# Editing a minibinder against a protein adenylyltransferase

The target, a protein adenylyltransferase or one domain of it: MTGKTTSVPTGKQTKDTAYFTKILRQHLPALSKQYGISYLGIFGSYVRGEQKEDSDLDVLVEFSETPALSKTPDLFEFIGLKQDLSDMLGIKVDLVMKNALKPGIGERIREEVVQV

The starting design, a 70-residue minibinder: NNPRTKKIKEMLEIIKKIQKILSPIYNELIILKLENGDSGIVKKLIDIVEIILIKLKKIYEVLIYYEKQN

Structure prediction before any mutation:
């Protein structure tokens, strides 16, 4: 009756950086087409291992615009992306544009960010 | 073409102006949150601005739909 089991500890799912990164990578082609994303990364408490159960997921984004002189994505598009990411990942996403960062904090974020 | 379409375009332009006013406010709030850590007040302000933007986005999309139907 003893089945030899190469026992797989299933049912345990850790929502960590690797978990979110995997889901984001799976959806990145569709997100890129819909929103024009050229860069997507995770930073903040999840990357530093400091997250709590109620922590938001910090996501850094850059858009592949702009053929002409337009550099700023439409804020409606930005909010739509934030909502889609939150729904997709099952966690509130705090979305930050890479080009909106000031030099000091921008350097700190870029040192820790995990690119998707 | 018709007066209804012209009115819809005027409403779309007003919504875009509101969005352009809100954009720098939203960006500054995000920067404040990143610089100062998780402040409850700044987080609440961000949430309020996001609610406003979500509602404006929905109205904008509905108006775009009607503009294209006419």
């Amino acid at each position: 009756m003893t089945g030899k089991t190469t026992s797989v500890p299933t049912g345990k799912q850790t929502k960590d950086t690797a978990y979110f990164t995997k889901i984001l990578r799976q959806h990145l082609p569709a997100l890129s087409k819909q929103y024009g994303i050229s860069y997507l990364g995770i930073f903040g408490s999840y990357v530093r291992g400091e997250q709590k159960e109620d922590s938001d997921l910090d996501v850094l984004v850059e858009f592949s615009e702009t053929p002409a002189l337009s550099k700023t994505p439409d804020l409606f598009e930005f909010i739509g992306l934030k909502q889609d990411l939150s729904d997709m990942l099952g966690i509130k996403v705090d979305l930050v544009m890479k080009n909106a960062l000031k030099p000091g904090i921008g350097e700190r974020i870029r040192e820790e960010v995990v690119q998707v | 073409n018709n007066p209804r379409t012209k009115k819809i375009k005027e409403m779309l332009e007003i919504i875009k102006k509101i969005q352009k006013i809100l954009s720098p406010i939203y960006n500054e709030l995000i920067i404040l949150k990143l610089e100062n850590g998780d402040s409850g007040i700044v987080k609440k302000l961000i949430d309020i601005v996001e609610i406003i933007l979500i509602k404006l986005k929905k109205i904008y999309e509905v108006l775009i739909y009607y503009e294209k139907q006419n």

The target site has a hydrophobic helical face, made of Leu75, Phe76, Phe78 and Ile79, and a second greasy patch around Phe43 and Val96. Its charged residues include Asp56, Asp58, Asp74, Asp94, Lys82, Lys92 and Lys102. The binder meets this surface with two helices.

All structures and binding effects described here are computed, not measured. Each mutant is built on the baseline, the best design so far, and compared with it. Edits are always in the binder, and target residues are identified as such.

## Leu22Trp, Ile31Val, Lys43Tyr and Leu56Tyr

These edits make the modelled interaction weaker. On helix 2, Lys43 forms a salt bridge with target Asp56, whereas tyrosine offers only a neutral hydrogen bond, which may be the cost. The other three positions keep their target partners: Trp22 grazes Leu75, Val31 meets Lys102, and Tyr56 meets Phe76.

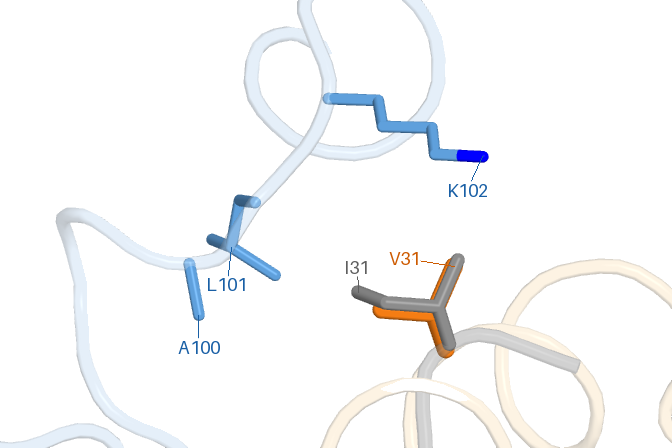
Ile31Val beside target Ala100, Leu101 and Lys102, with the old side chain gray, the new one orange and target residues blue. Dashes in these pictures mark polar contacts in a single prediction; a bond that most other predictions lack is treated as absent in the text.

## Lys33Glu, Leu53Gln, Ile54Phe and Lys57Asn

The calculation strongly disfavors this mutant. Lys33 on helix 1 bridges target Asp56 and Asp94; glutamate loses both bridges and brings a like charge near Asp94. On helix 2, Gln53 puts a polar amide against the hydrophobic face, and Phe54 gives up target Ile79 and Gln83. Asn57 still reaches target Phe76. Charge repulsion and poorer packing probably both contribute.

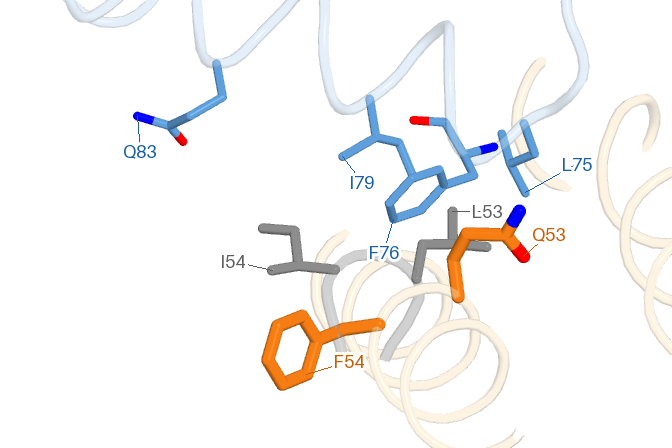
Leu53Gln and Ile54Phe with target Leu75, Phe76, Ile79 and Gln83.

## Gln19His, Leu34Phe, Lys43Trp and Glu50Asp

By the score, this combination is far inferior. The binder shifts on the target. His19 loses the hydrogen bond to target Asp74, and Trp43 cannot form a salt bridge. Phe34, on helix 1, leaves target Val96 for a stretch including Ile105 and Ile109. Asp50 pairs with target Lys82 and Lys92 but approaches Asp94. The bulkier side chains may be displacing the binder.

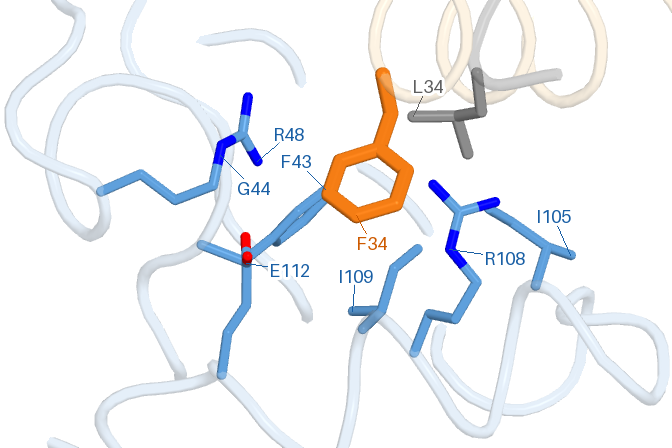
Leu34Phe with target Phe43, Ile105, Arg108 and Ile109.

## Leu34Met, Ile54Thr, Leu56Met and Lys57Ile

The modelled interaction gets much weaker. Met34 keeps the leucine's target partners and adds Leu101 and Ile105, Met56 stays on target Phe76, and Ile57 adds target Ile79. The visible loss is at 54, where the smaller, polar threonine only brushes target Ile79 and leaves Gln83. That may matter, but the contacts hardly explain so large a drop.

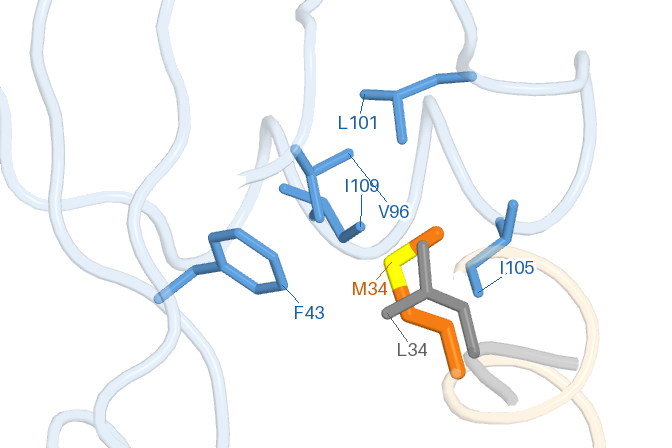
Leu34Met with target Phe43, Val96, Leu101 and Ile105.

## Ile51Lys

Ile51Lys leaves the modelled interaction about the same, and the baseline stays. Neither side chain at this helix 2 position holds onto the target, which probably explains why a new charge is tolerated.

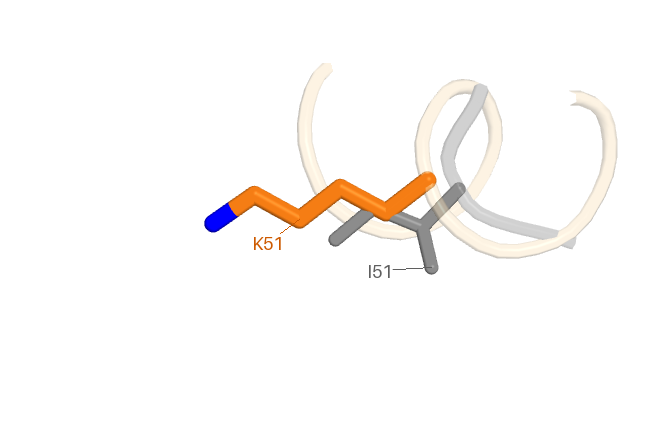
Ile51Lys, with no target residue near enough to draw.

## Glu50Met, Leu56Ile, Lys57Ser and Tyr60Lys

This helix 2 mutant is heavily disfavored by the calculation. Met50 still lies against target Lys82 but cannot pair with its charge. Ser57 keeps touching target Phe76, while Ile56 and Lys60 both let go, as do binder Ile15 and Gln19. Uncovering that aromatic ring is a plausible cost, alongside the lost salt bridge.

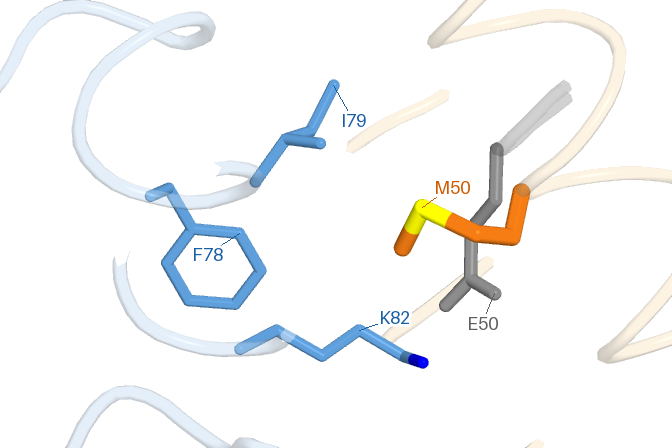
Glu50Met with target Phe78, Ile79 and Lys82.

## Asn27Thr, Leu34Phe, Asp47Ala and Lys57Gln

The result is far inferior by the score. Phe34 again trades target Val96 for the region around Ile105. Ala47 removes the salt bridge to target Lys92, and binder Lys43 loses its own to target Asp56. Thr27 makes only glancing contacts, and Gln57 stays on target Phe76. Phenylalanine may fit poorly at 34, though neither mutant tests it alone.

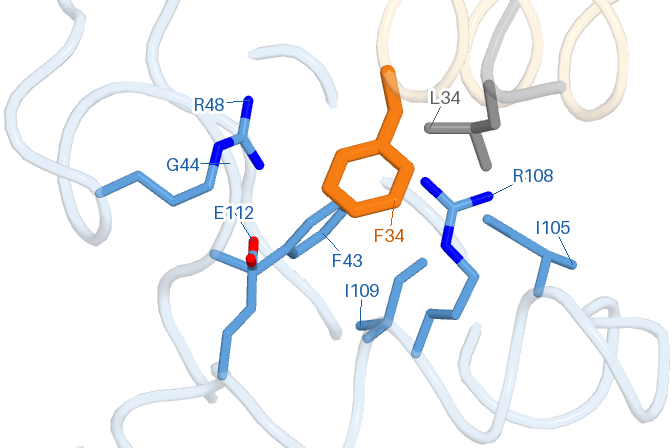
Leu34Phe with target Phe43, Gly44, Ile105 and Ile109.

## Leu53Phe

With Leu53Phe, the modelled interaction gets weaker. Leucine here rests against target Leu75 and Ile79, and phenylalanine touches both plus Phe76. An additional neighbor does not guarantee a better fit: the rigid ring may be too large for this space.

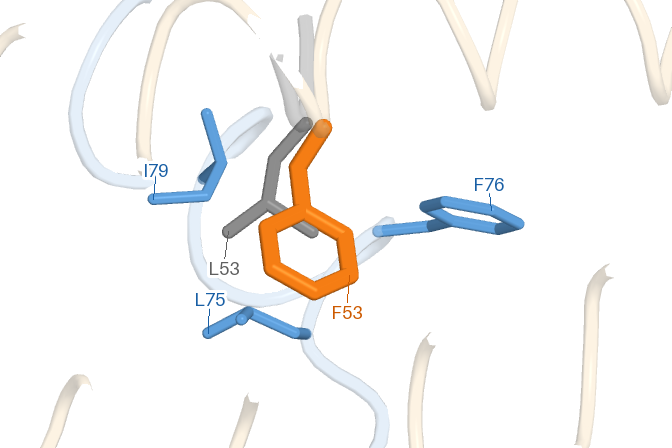
Leu53Phe with target Leu75, Phe76 and Ile79.

## Leu53Val

The calculation favors Leu53Val, which becomes the baseline. Valine reaches target Leu75, Phe76 and Ile79, and binder Ser23 now settles against Leu75. Phenylalanine touches the same three residues with the opposite outcome, so size is the likely difference. A compact hydrophobic side chain may let the helices sit more snugly.

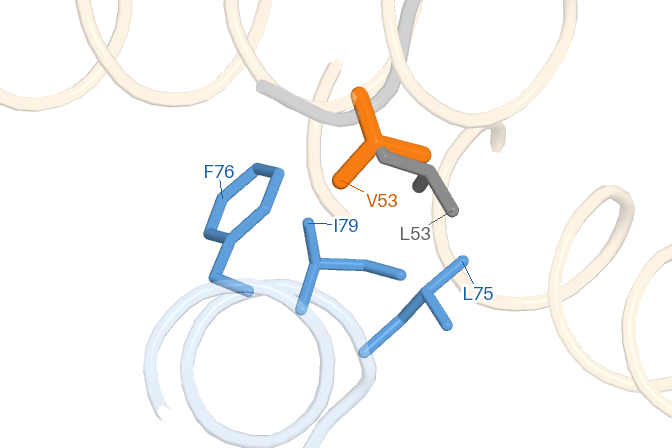
Leu53Val with target Leu75, Phe76 and Ile79.

## Pro24Val

Pro24Val is about level with the baseline by the score and is not kept. Removing a proline can help a helix, but neither residue at this helix 1 position engages the target, and no benefit appears.

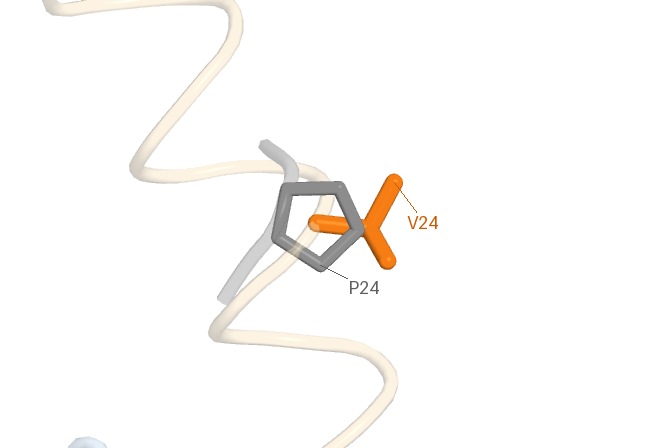
Pro24Val, with no target residue within drawing range.

## Gln19Val, Lys20Arg, Lys33Arg and Glu50Asp

Together these make the modelled interaction stronger, and all four enter the baseline. Val19 gives up the hydrogen bond to target Asp74 but keeps a hydrophobic contact with Phe76. Arg20 stays off the interface. Arg33 bridges target Asp58 and Asp94, instead of Asp56 and Asp94, and also lies against Asp94. Its broad guanidinium group seems suited to this acidic cluster.

The shorter Asp50 keeps the bridge to target Lys82, which gains a hydrogen bond from binder Tyr26. Binder Ile30 now meets target Val96, while binder Lys16 loses its bridge to target Asp74. No single edit can be credited.

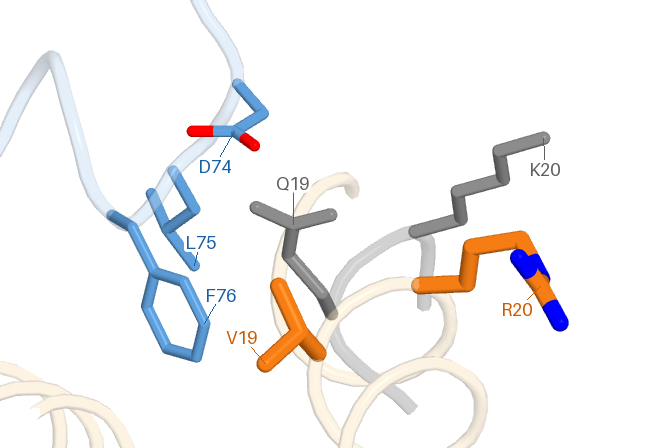
Gln19Val and Lys20Arg with target Asp74, Leu75 and Phe76.

## Ile15Val, Ile31Leu, Leu34Val and Glu35Ile

This helix 1 mutant is inferior by the score. Val34 loses target Phe43 and only skims Val96, suggesting that it is too short. Leu31 slips off target Lys102, and Ile35 trades the salt bridge with that lysine for contact with target Ile105. Position 15 remains marginal with either side chain.

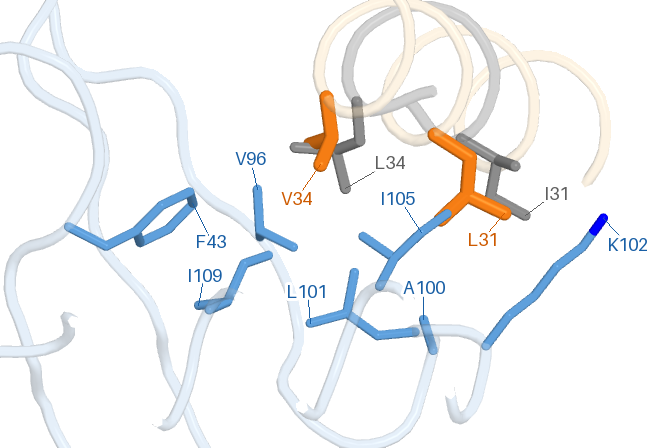
Leu34Val and Ile31Leu with target Phe43, Val96, Lys102 and Ile105.

## Ser23Thr, Tyr26Pro, Leu34Glu and Ile54Val

The calculation disfavors this set. The binder moves, and Pro26 loses the tyrosine's contacts with target Leu75, Phe78 and Ile79 and its hydrogen bond to Lys82. Glu34 leaves the greasy patch and pairs with target Arg48, but sits near acidic Asp58 and Glu112. Val54 loses target Ile79. Thr23's new packing with target Leu75 and Phe78 apparently cannot compensate.

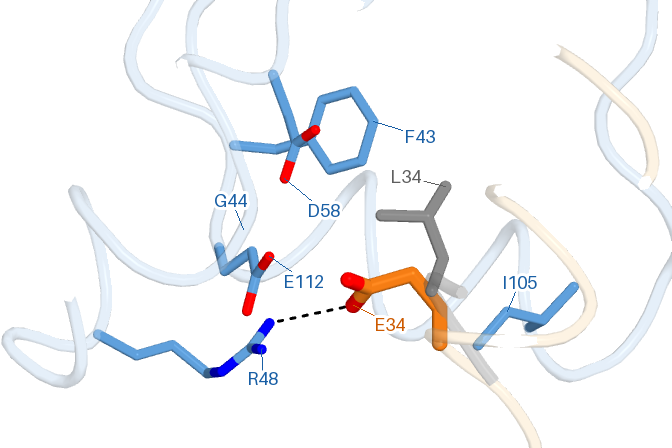
Leu34Glu with target Phe43, Arg48, Asp58 and Glu112, the old binder laid onto the new pose.

## Asn1Ser, Ile31Leu, Leu32Glu and Val49Ile

The modelled interaction is essentially unchanged, so these edits are dropped. Positions 1 and 32 make no lasting contact, and Ile49 just grazes target Ile79. Leu31 loosens its hold on target Lys102, and binder Glu35 loses its bridge there, suggesting that this edge of the site contributes little.

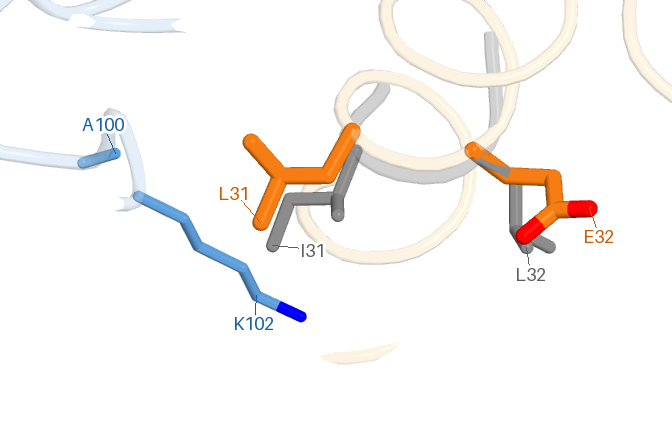
Ile31Leu and Leu32Glu with target Ala100 and Lys102.

## Lys43His, Ile46Trp, Asp47Trp and Asp50Gln

Here the modelled interaction becomes far weaker. Helix 2 loses its salt bridges to target Asp56, Lys92 and Lys82, with Gln50 keeping only a hydrogen bond to the last. Neither tryptophan finds firm packing. Binder Tyr26 also loses its hydrogen bond, and binder Arg33 its bridge to target Asp58. Dismantling so much of the polar network is the likely cause.

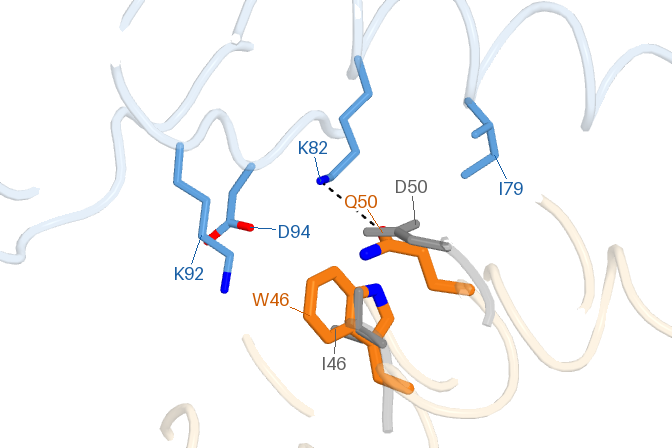
Asp50Gln and Ile46Trp with target Ile79, Lys82, Lys92 and Asp94.

## Tyr26Phe, Ile31Leu, Arg33Lys and Glu35Lys

By the score, this mutant is greatly inferior. Phe26 keeps the hydrophobic contacts but lacks the hydroxyl that bonds to target Lys82. Lys33 bridges only target Asp94. Leu31 again sits loosely, and Lys35 cannot pair with target Lys102. Since similar losses at 31 and 35 were tolerated before, suspicion falls on 26 and 33, or on the charge reversal itself.

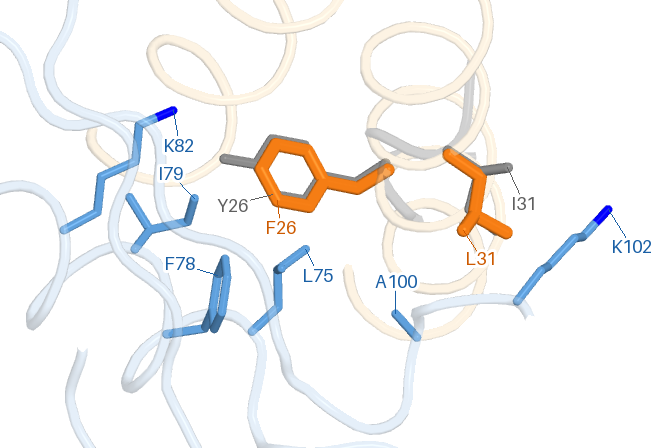
Tyr26Phe and Ile31Leu with target Leu75, Phe78, Ile79, Lys82 and Lys102.

## Ile21Lys, Ile31Ala, Ser39Asn and Asp47Ser

The calculation rates this mutant about equal to the baseline, which stays. Positions 21 and 39 are off the interface. Ala31 retains little contact with target Lys102, and Ser47 gives up the bridge to target Lys92. Both interactions appear dispensable in this setting.

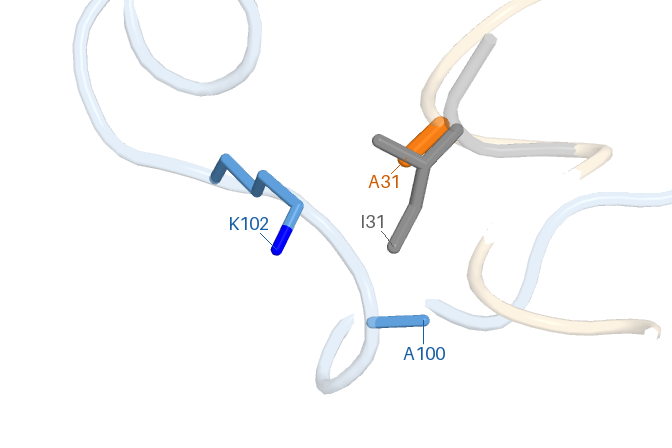
Ile31Ala with target Ala100 and Lys102.

## Ile31Pro, Lys43Arg, Asp47Ser and Asp50Glu

These edits weaken the modelled interaction. Arg43 adds a bridge to target Asp94, and Glu50 keeps target Lys82 while reaching Ile79. However, Ser47 again lacks its bridge, binder Tyr26 loses its hydrogen bond, and binder Glu35 parts from target Lys102. Pro31 still touches that lysine but may strain helix 1. The added contacts apparently fall short of these costs.

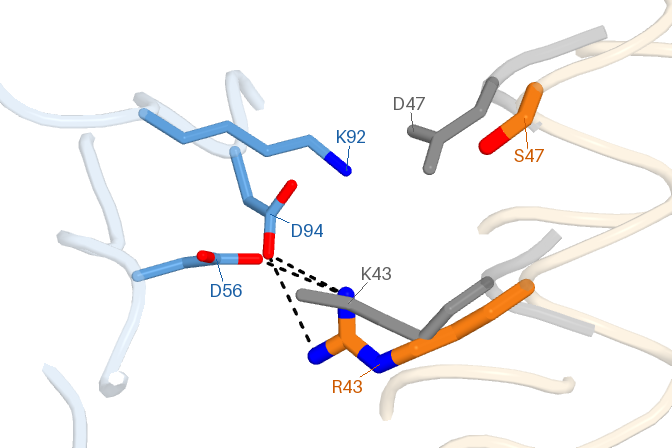
Lys43Arg and Asp47Ser with target Asp56, Lys92 and Asp94.

## Val49Ile

Val49Ile makes no real difference by the score and is not kept. The extra carbon on helix 2 brings only a faint contact with target Ile79, probably too little to matter.

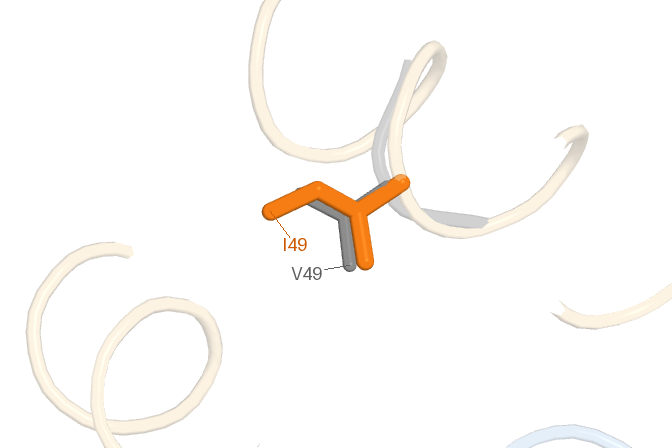
Val49Ile, with no target residue close enough to draw.

## What this target wants

The best design carries Gln19Val, Lys20Arg, Lys33Arg, Glu50Asp and Leu53Val. It is far superior to the start by the score, and its interface is predicted with confidence.

Its sequence: NNPRTKKIKEMLEIIKKIVRILSPIYNELIILRLENGDSGIVKKLIDIVDIIVIKLKKIYEVLIYYEKQN

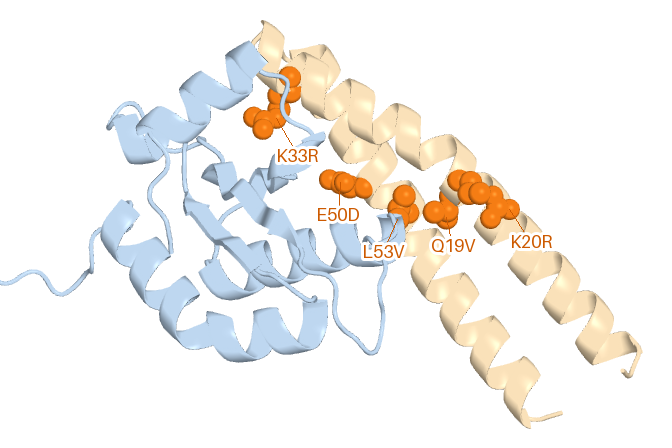
The final complex, with the target pale blue, the binder pale orange and side chains that differ from the start as orange spheres.

The predictions favor well-fitted hydrophobic cover for target Leu75, Phe76, Phe78 and Ile79. Binder Tyr26, Val53 and Ile54 supply its center, while Val19, Leu56, Lys57 and Tyr60 surround target Phe76. The clearest lesson, from single edits, is that position 53 prefers small valine over leucine, and leucine over phenylalanine. Binder Ile30 and Leu34 cover the patch around target Val96. Every mutant replacing Leu34 is disfavored, although each carries other edits.

Around this core, the predictions favor complementary charges: binder Arg33 for target Asp58 and Asp94, binder Lys43 for target Asp56, and binder Asp50, assisted by the Tyr26 hydroxyl, for target Lys82. These preferences come from combined edits and are less certain. Contacts with target Lys92 and Lys102 seem more negotiable, and edits off the interface change little.

The computed results argue against bulky rings at binder positions 34 and 53, an acid at 33, neutral residues at 43 and 50, and stripping the cover from target Phe76. They favor matching size and charge over simply touching more of the target.